# Reshaping a nanobody against a RelE/ParE-family toxin, one variant at a time

The target is a type II toxin-antitoxin system toxin of the RelE/ParE family, from Planctomycetales. Toxins of this family are small bacterial proteins normally held in check by a partner antitoxin.

Target sequence: MTYSVVVTQRAKDDLRHYYAVAAKHAPETATRWLDRFEDALQTLSANPTRCPLAPENDLVVQPIYQLFFGKRAGRYRALFTIDGNQVLVLHIRRGAMDKAAEADLFG

The binder is a nanobody, a single antibody domain that reaches its target mainly through three loops, CDR1, CDR2 and CDR3. Its residues are numbered sequentially along the chain.

Starting binder sequence: QVQLQESGGGLVQPGGSLRLSCAASGSDFEFDLMGWYRQAPGKQRELVAAILGEGSAVYADSVKGRFTISRDNAKNTVYLQMNSLKPEDTAVYYCTAMQFSFLRRYWGQGTQVTVSS

Structure prediction before any mutation:
């Protein structure tokens, strides 16, 4: 089964933020990172439940999954849910340090 | 269907200037990121400059201080002002635009820039 991957406005803002911060110091590396992150998110069109559940799952009744991207120390995680034939990317966070609030997940 | 159309390429002497334009058509949305890449014969395509919707711009080290990227969101158009051109700037310049919502990236067909020697 193939899913449509949709990036919500909140996740777009996160993506812009992380890109802008990284690009200040290393523009070519940041732009390559963005291309690779986009490619990684697009892999969610197939078998998205392969990703582990996110800690934020205790905030809502819908399953919230996380896709990890990057090297261990600089790892990002994309929080997503599945709604019908869509994967909704809700938030992008750096590592597992911050837990998103319910309003941020569905805002 | 989205199409990107570059213009403004050509032949210029070292130290000269060119201004590239790229207009997007077939889109009813603004792009989150627009930019320019270039590819010289036998080399990999490389970033030149990119600009976010709110105007934040980034540049490859090789062009900083010589090139300026700008965009006109109302026209879905991105520009590259290239000053102090050098022979190593000779390449095909490709316009690109990215829509984050659907993870879509579009490419133009490219415009040749030749800095003569």
């Amino acid at each position: 089964m193939t899913y449509s991957v949709v990036v919500t406005q909140r996740a777009k803002d996160d993506l812009r933020h992380y890109y802008a911060v990284a690009a200040k110091h290393a523009p070519e590396t940041a732009t390559r990172w963005l291309d690779r992150f986009e490619d990684a998110l697009q892999t969610l069109s197939a078998n998205p439940t392969r990703c582990p559940l996110a800690p934020e799952n205790d905030l809502v009744v819908q399953p919230i999954y996380q896709l990890f991207f990057g090297k261990r120390a600089g790892r990002y995680r994309a929080l997503f849910t599945i709604d019908g034939n869509q994967v909704l990317v809700l938030h992008i966070r750096r590592g597992a340090m911050d837990k998103a609030a319910e309003a941020d997940l569905f805002g | 269907q989205v199409q990107l159309q570059e213009s403004g390429g050509g032949l210029v002497q070292p130290g000269g200037s060119l201004r590239l334009s790229c207009a997007a058509s077939g889109s009813d949305f603004e792009f989150d990121l627009m930019g320019w890449y270039r590819q010289a014969p036998g080399k990999q395509r490389e970033l030149v400059a990119a600009i976010l919707g709110e105007g934040s711009a980034v540049y490859a080290d090789s062009v900083k201080g010589r090139f300026t990227i700008s965009r006109d969101n109302a026209k879905n158009t991105v520009y590259l002002q290239m000053n102090s051109l050098k022979p190593e700037d000779t390449a095909v310049y490709y316009c690109t635009a990215m829509q984050f919502s659907f993870l879509r990236r579009y490419w133009g067909q490219g415009t040749q820039v030749t800095v003569s020697s």

The site on the target is mostly helical. Lys12, Leu15, Arg16 and Tyr19 lead into Ala20, Ala23, Lys24, Pro27, Glu28 and Thr31, and then into Leu34, Asp35, Glu38, Asp39, Leu41 and Gln42. A short strand, Val5 to Val7, lies alongside. The surface therefore mixes greasy patches with both positive and negative charges.

In the starting design, binder Asp32 pairs with target Lys12 and Arg16, while binder Leu33 and Leu52 cover target Tyr19. CDR3 does much of the rest: Phe100 lies over the helices, Leu103 reaches the strand, and Arg105 pairs with target Asp35.

No binding was measured here: structures and outcomes alike are computed. Each variant is compared with the baseline, the best design so far.

## Val58→Phe

Is the Val58→Phe variant, edited in CDR2, predicted to be a stronger binder?

Result: Yes, far stronger by prediction, and it becomes the baseline. Val58 touches only target Ala23. Phe58 spreads over Tyr19, Ala20, Ala23 and the Lys24 side chain. The likely reason is size: a broad aromatic ring covers more of this helix than a small valine can.

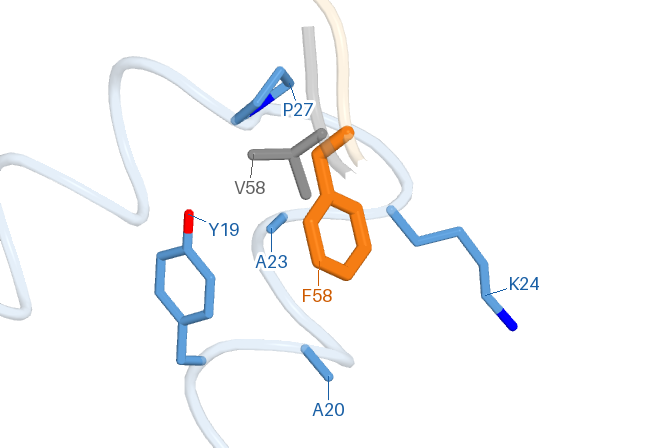
Val58→Phe, with the old side chain in gray, the new one in orange and target residues Tyr19, Ala20, Ala23, Lys24 and Pro27 in blue. The close-ups each come from a single predicted structure, whose polar contacts are dashed; only those that persist from model to model count as bonds in the text.

## Leu52→Tyr with Ser101→Met

Is pairing Leu52→Tyr in CDR2 with Ser101→Met in CDR3 likely to strengthen binding?

Result: No, it probably weakens it greatly, and the baseline stays. Leu52 rests against target Arg16 and Tyr19; Ser101 shares a backbone hydrogen bond with Val7 and another hydrogen bond with Lys12. The model finds no reliable placement for the variant, so there are no new contacts to read. Tyrosine may be too bulky for the space leucine fills, but the pair cannot show which edit does the harm.

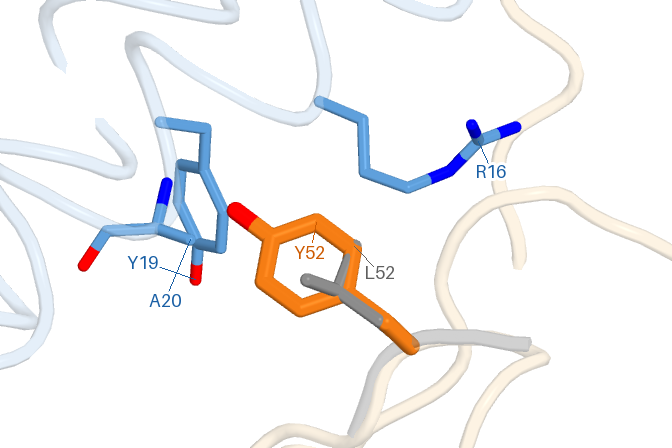
Leu52→Tyr, with the variant laid onto the earlier design's placement, beside target residues Arg16, Tyr19 and Ala20.

## Phe102→Tyr

Is predicted binding to the target preserved, improved or reduced following Phe102→Tyr in CDR3?

Result: Preserved, by prediction; the baseline does not change. Phe102 only brushes target Val5 and Gln42, and Tyr102 only brushes Val5. Elsewhere, binder Met98 now leans on Glu38. Both side chains are aromatic and touch little, which probably explains the small effect.

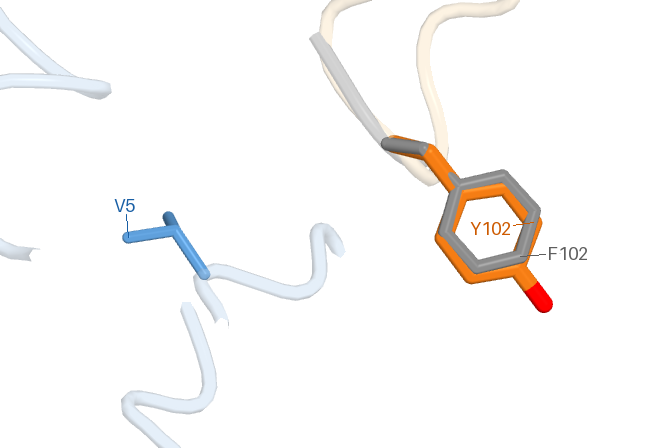
Phe102→Tyr, shown with target residue Val5.

## Asp32→Gln with Ser101→Met

How is predicted binding affected by Asp32→Gln in CDR1 together with Ser101→Met in CDR3?

Result: Very negatively, according to the model, so the baseline is kept. Asp32 forms salt bridges with target Lys12 and Arg16, whereas Gln32 merely grazes Lys12. Met101 keeps the backbone hydrogen bond with Val7 but loses the one to Lys12. Binder Met98 gains contact with Glu38, without rescuing the variant. Losing a negative charge beside two positive residues is a plausible cause, though Met101 may share the blame.

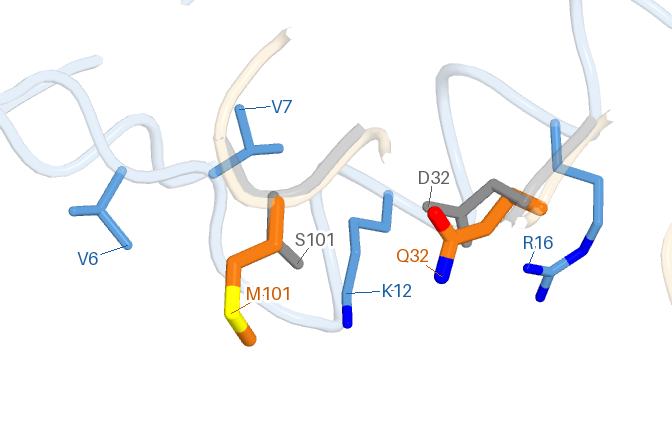
Ser101→Met and Asp32→Gln, shown with target residues Val6, Val7, Lys12 and Arg16.

## Gln99→Glu with Phe100→Trp

Is the CDR3 combination of Gln99→Glu and Phe100→Trp predicted to be deleterious to binding of the target?

Result: No; it is predicted to be advantageous, and this variant becomes the baseline. Residue 99 has no steady target contact before or after. Trp100 keeps Phe100's contacts with Lys12, Leu15, Arg16 and Leu34 and adds a hydrogen bond to Glu38. Tryptophan combines a large aromatic surface with a polar group, which may help here, but the two edits are not separated.

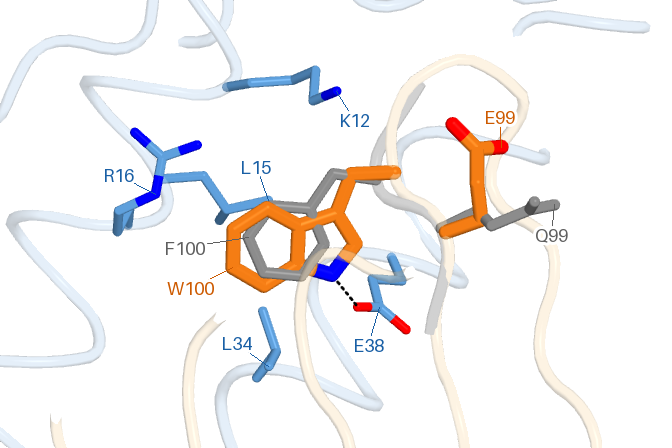
Phe100→Trp and Gln99→Glu, shown with target residues Lys12, Leu15, Arg16, Leu34 and Glu38.

## Ser101→Arg with Arg105→Lys

Is the variant carrying Ser101→Arg and Arg105→Lys, both in CDR3, predicted to be a stronger binder?

Result: No, it is expected to bind about as well, and the baseline stands. Arg101 keeps the backbone hydrogen bond with target Val7 but drops Ser101's bond to Lys12. Arg105 forms salt bridges with Asp35, Glu38 and Asp39. Lys105 keeps those to Asp35 and Asp39, lies against Glu38, and adds a hydrogen bond to the backbone of Asp35. Keeping a positive charge among these acids probably limits the effect.

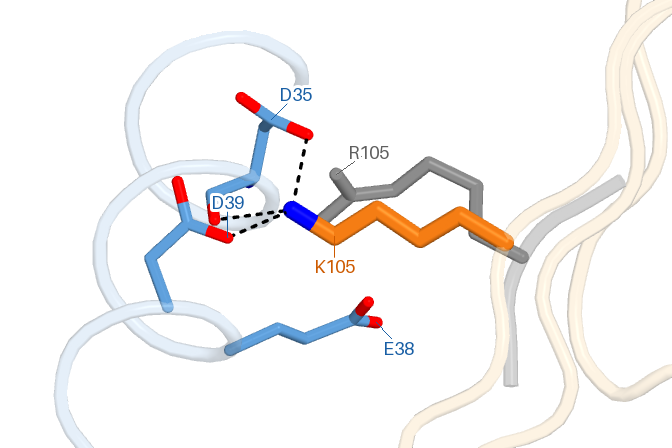
Arg105→Lys, shown with target residues Asp35, Glu38 and Asp39.

## Trp100→Gln with Arg105→Asn

Is the CDR3 pair Trp100→Gln and Arg105→Asn likely to strengthen binding?

Result: No, it probably weakens it greatly; the baseline is unchanged. Trp100 covers Lys12, Leu15, Arg16 and Leu34 and bonds to Glu38, while Arg105 pairs with three target acids. With both replaced, the model no longer settles on a binding arrangement. The variant gives up a large aromatic surface and a positive charge at once, so either loss, or both, could be responsible.

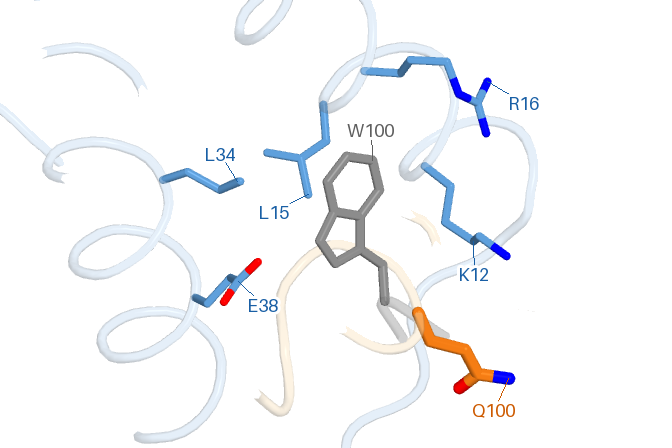
Trp100→Gln, with the variant laid onto the earlier design's placement, beside target residues Lys12, Leu15, Arg16, Leu34 and Glu38.

## Leu52→Gly

Is predicted binding preserved, improved or reduced following Leu52→Gly in CDR2?

Result: Greatly reduced, by prediction, and the baseline holds. Leu52 sits against target Arg16 and Tyr19. Glycine has no side chain to replace that contact, and the variant has no trustworthy placement. As this is the only edit, the predicted loss belongs to position 52, most simply because its greasy side chain is missing.

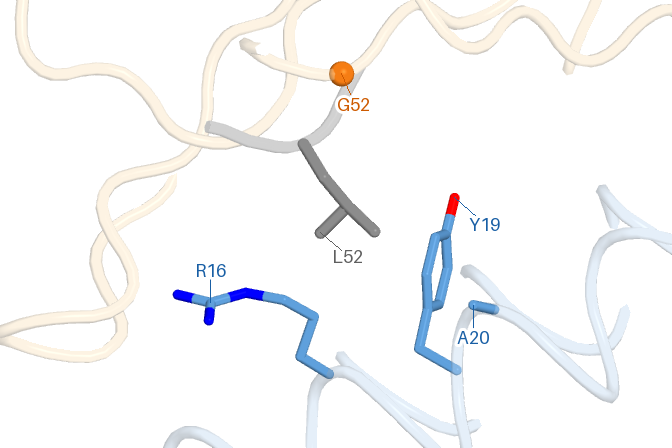
Leu52→Gly, shown with target residues Arg16, Tyr19 and Ala20.

## Ser101→Tyr with Leu103→Thr

How is predicted binding affected by Ser101→Tyr and Leu103→Thr, both in CDR3?

Result: Negatively, in the model's estimate, so the baseline remains. Tyr101 gains contact with target Val6 and keeps the backbone bond with Val7, but loses the bond to Lys12. Leu103 touches Val5, Val7, Leu41 and Gln42; Thr103 keeps only Gln42, now with a hydrogen bond. Binder Phe102 also gains a backbone hydrogen bond to Gln42. The smaller, more polar threonine probably gives up useful greasy contact, although Tyr101 could contribute.

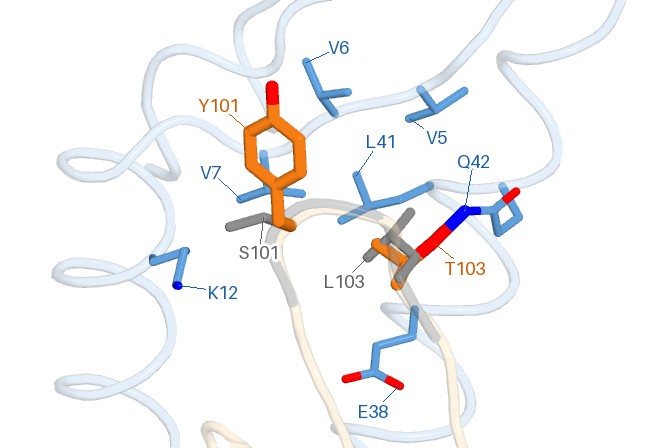
Leu103→Thr and Ser101→Tyr, shown with target residues Val5, Val6, Val7, Lys12, Glu38, Leu41 and Gln42.

## Leu52→Tyr with Leu103→Arg

Is Leu52→Tyr in CDR2, combined with Leu103→Arg in CDR3, predicted to be deleterious to binding of the target?

Result: Yes, strongly deleterious by prediction; the baseline stays in place. Leu52 covers target Arg16 and Tyr19, and Leu103 meets Val5, Val7, Leu41 and Gln42. No dependable placement emerges for the variant. A charged arginine is a poor match for the valines and leucine around position 103, but Tyr52 may be equally to blame.

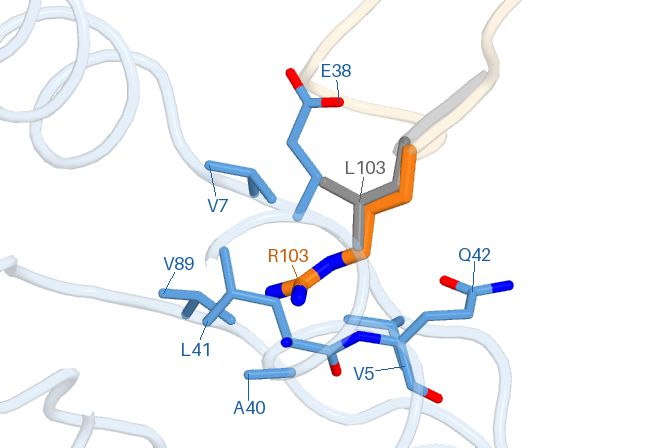
Leu103→Arg, with the variant laid onto the earlier design's placement, beside target residues Val5, Val7, Glu38, Ala40, Leu41, Gln42 and Val89.

## Phe58→Val

Is the Phe58→Val variant, which restores the starting residue in CDR2, predicted to be a stronger binder?

Result: No, it is predicted to bind about as well, and the baseline keeps Phe58. Val58 touches target Tyr19, Ala23 and Pro27, giving up Ala20 and Lys24. Binder Leu33 loses Tyr19 and Leu47 loses Pro27. In return, binder Tyr37 bonds to Asp35, Ala60 meets Glu28, and Asp61 forms a backbone hydrogen bond to Glu28. These gains may offset the smaller side chain, so Phe58's benefit seems to depend on the rest of the design.

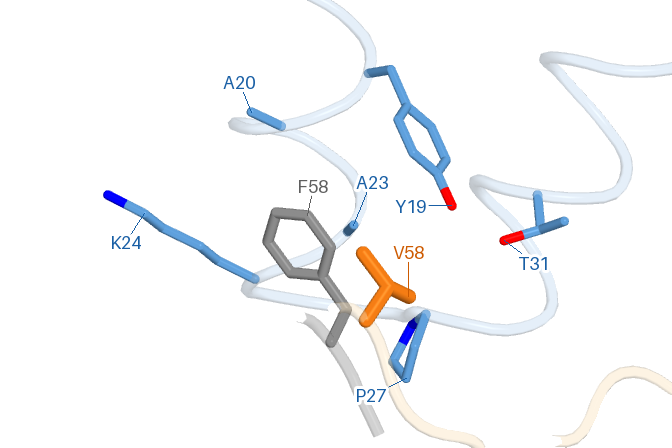
Phe58→Val, shown with target residues Tyr19, Ala20, Ala23, Lys24, Pro27 and Thr31.

## Trp100→Asn with Ser101→Lys

Is the CDR3 pair Trp100→Asn and Ser101→Lys likely to strengthen binding?

Result: No, it probably weakens it greatly, leaving the baseline as it was. Asn100 keeps the hydrogen bond to target Glu38 but, of Trp100's packing contacts, retains only Lys12. Lys101 reaches Val6 and keeps the backbone bond with Val7, while losing the bond to Lys12. The lost aromatic surface is a likely cause, but the edits came together.

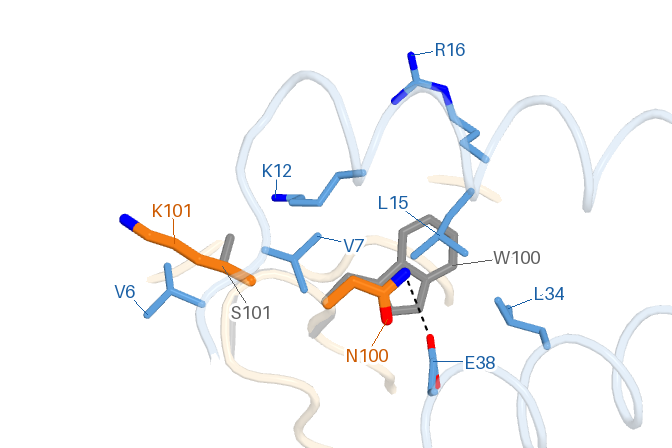
Trp100→Asn and Ser101→Lys, shown with target residues Val6, Val7, Lys12, Leu15, Arg16, Leu34 and Glu38.

## Tyr59→Met with Trp100→Phe

Is predicted binding preserved, improved or reduced following Tyr59→Met in CDR2 and Trp100→Phe in CDR3?

Result: Preserved, by prediction, with no change of baseline. Residue 59 just grazes target Pro27 either way. Phe100 still covers Lys12, Leu15 and Leu34, but loses Arg16 and the hydrogen bond to Glu38. The aromatic ring that remains probably does most of the work.

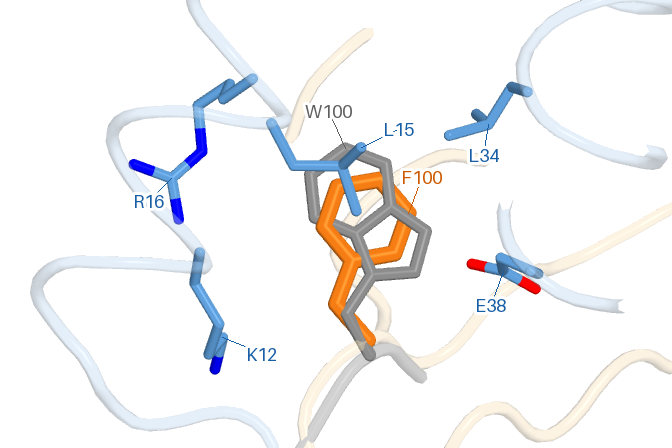
Trp100→Phe, shown with target residues Lys12, Leu15, Arg16, Leu34 and Glu38.

## Tyr59→Asn

How is predicted binding affected by Tyr59→Asn in CDR2?

Result: It isn't, really, in the model's view, and the baseline stays. Both side chains make only marginal contact with target Pro27. Nearby, binder Ala60 gains contact with Glu28, while binder Asp61 comes close to that same residue, negative beside negative. With so little contact at position 59, a small effect is unsurprising.

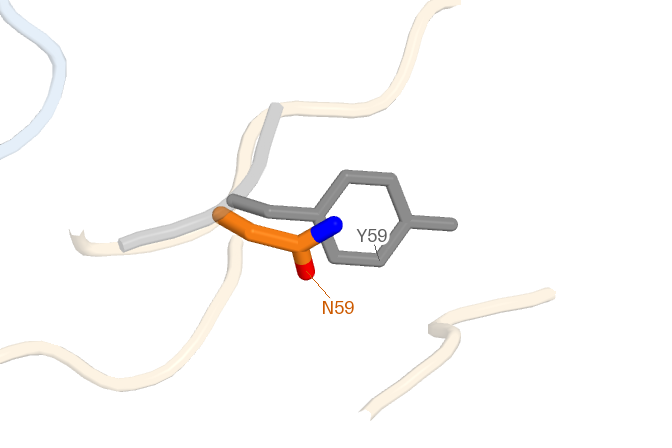
Tyr59→Asn, with no target residue close enough to be drawn.

## Met98→His with Ser101→Arg

Is the CDR3 combination of Met98→His and Ser101→Arg predicted to be deleterious to binding of the target?

Result: No; it is predicted to be advantageous, and it becomes the baseline. Met98 lies against target Leu34, whereas His98 moves to Glu38, with contact and a hydrogen bond. Arg101 gains Val6 and keeps the backbone bond with Val7, at the cost of the bond to Lys12. Binder Trp100 also touches Glu38 now. A polar histidine plausibly suits the acid better than methionine does, but the gain belongs to the pair.

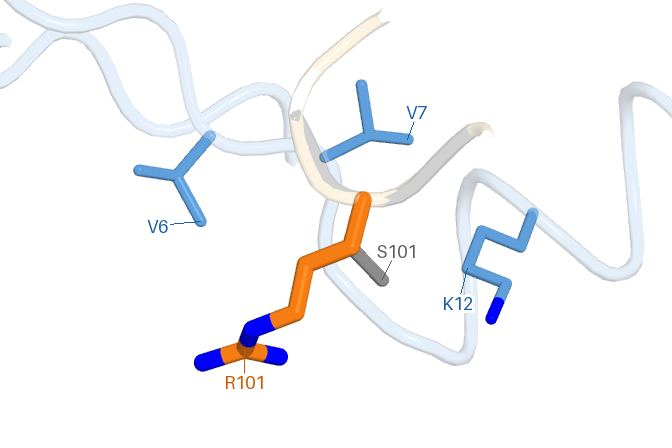
Ser101→Arg, shown with target residues Val6, Val7 and Lys12.

## Leu33→Tyr with Leu52→Val

Is the variant with Leu33→Tyr in CDR1 and Leu52→Val in CDR2 predicted to be a stronger binder?

Result: No, it is expected to bind about as well, so the baseline is retained. Tyr33 keeps target Tyr19 and adds Leu34. Val52 still rests against Arg16 and Tyr19, as Leu52 does, and binder Arg105 gains a salt bridge with Asp35. Valine is smaller than leucine but still greasy, which probably lets it fill the same role.

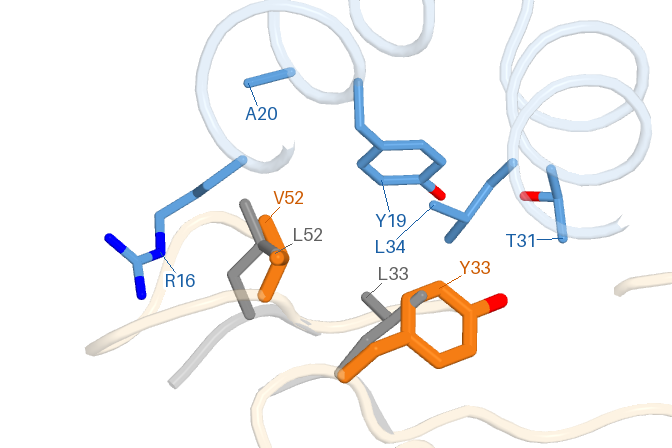
Leu52→Val and Leu33→Tyr, shown with target residues Arg16, Tyr19, Ala20, Thr31 and Leu34.

## The final design

The best design overall is the last baseline, carrying Phe58, His98, Glu99, Trp100 and Arg101. It is predicted to bind far better than the starting design.

Final binder sequence: QVQLQESGGGLVQPGGSLRLSCAASGSDFEFDLMGWYRQAPGKQRELVAAILGEGSAFYADSVKGRFTISRDNAKNTVYLQMNSLKPEDTAVYYCTAHEWRFLRRYWGQGTQVTVSS

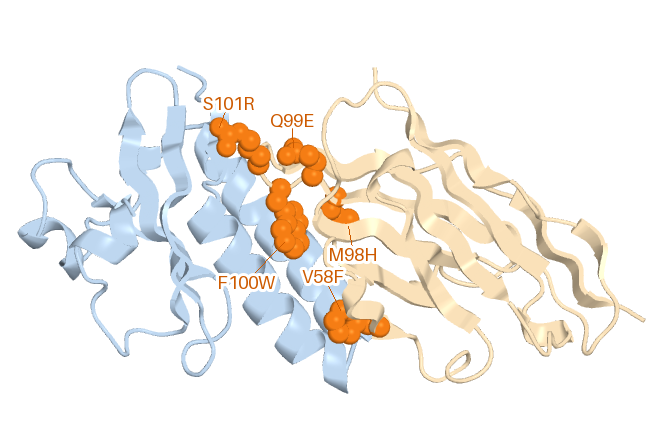
The whole final complex, with the target in pale blue, the binder in pale orange and the side chains that differ from the start as orange spheres.

## What this target wants from a binder

The predictions favor a greasy, medium-sized side chain at position 52, against target Arg16 and Tyr19. Leucine and valine serve; glycine alone is very damaging, and tyrosine appears only in failing pairs. At position 100, they favor a large aromatic over Lys12, Leu15 and Leu34. Tryptophan and phenylalanine both hold up, while glutamine and asparagine occur in pairs that fail.

Leucine at 103 suits the patch formed by Val5, Val7 and Leu41; threonine and arginine are best avoided, though neither was tested alone. Charge should be complementary: a negative residue at 32 faces Lys12 and Arg16, and a positive one at 105 faces Asp35, Glu38 and Asp39. Lysine can stand in for arginine at 105, while the losses with Gln32 and Asn105 are shared with partner edits.

Position 101 keeps its backbone bond with Val7 wherever a placement is found. Serine and arginine are compatible with good predictions; methionine, tyrosine and lysine appear only in losing pairs. Histidine at 98 is promising beside Glu38, again with its partner's help uncertain. Phenylalanine at 58 helps the starting design greatly but matters little later. Positions 59 and 102 tolerate the changes tried, so they offer less leverage than the core at 52, 100 and 103.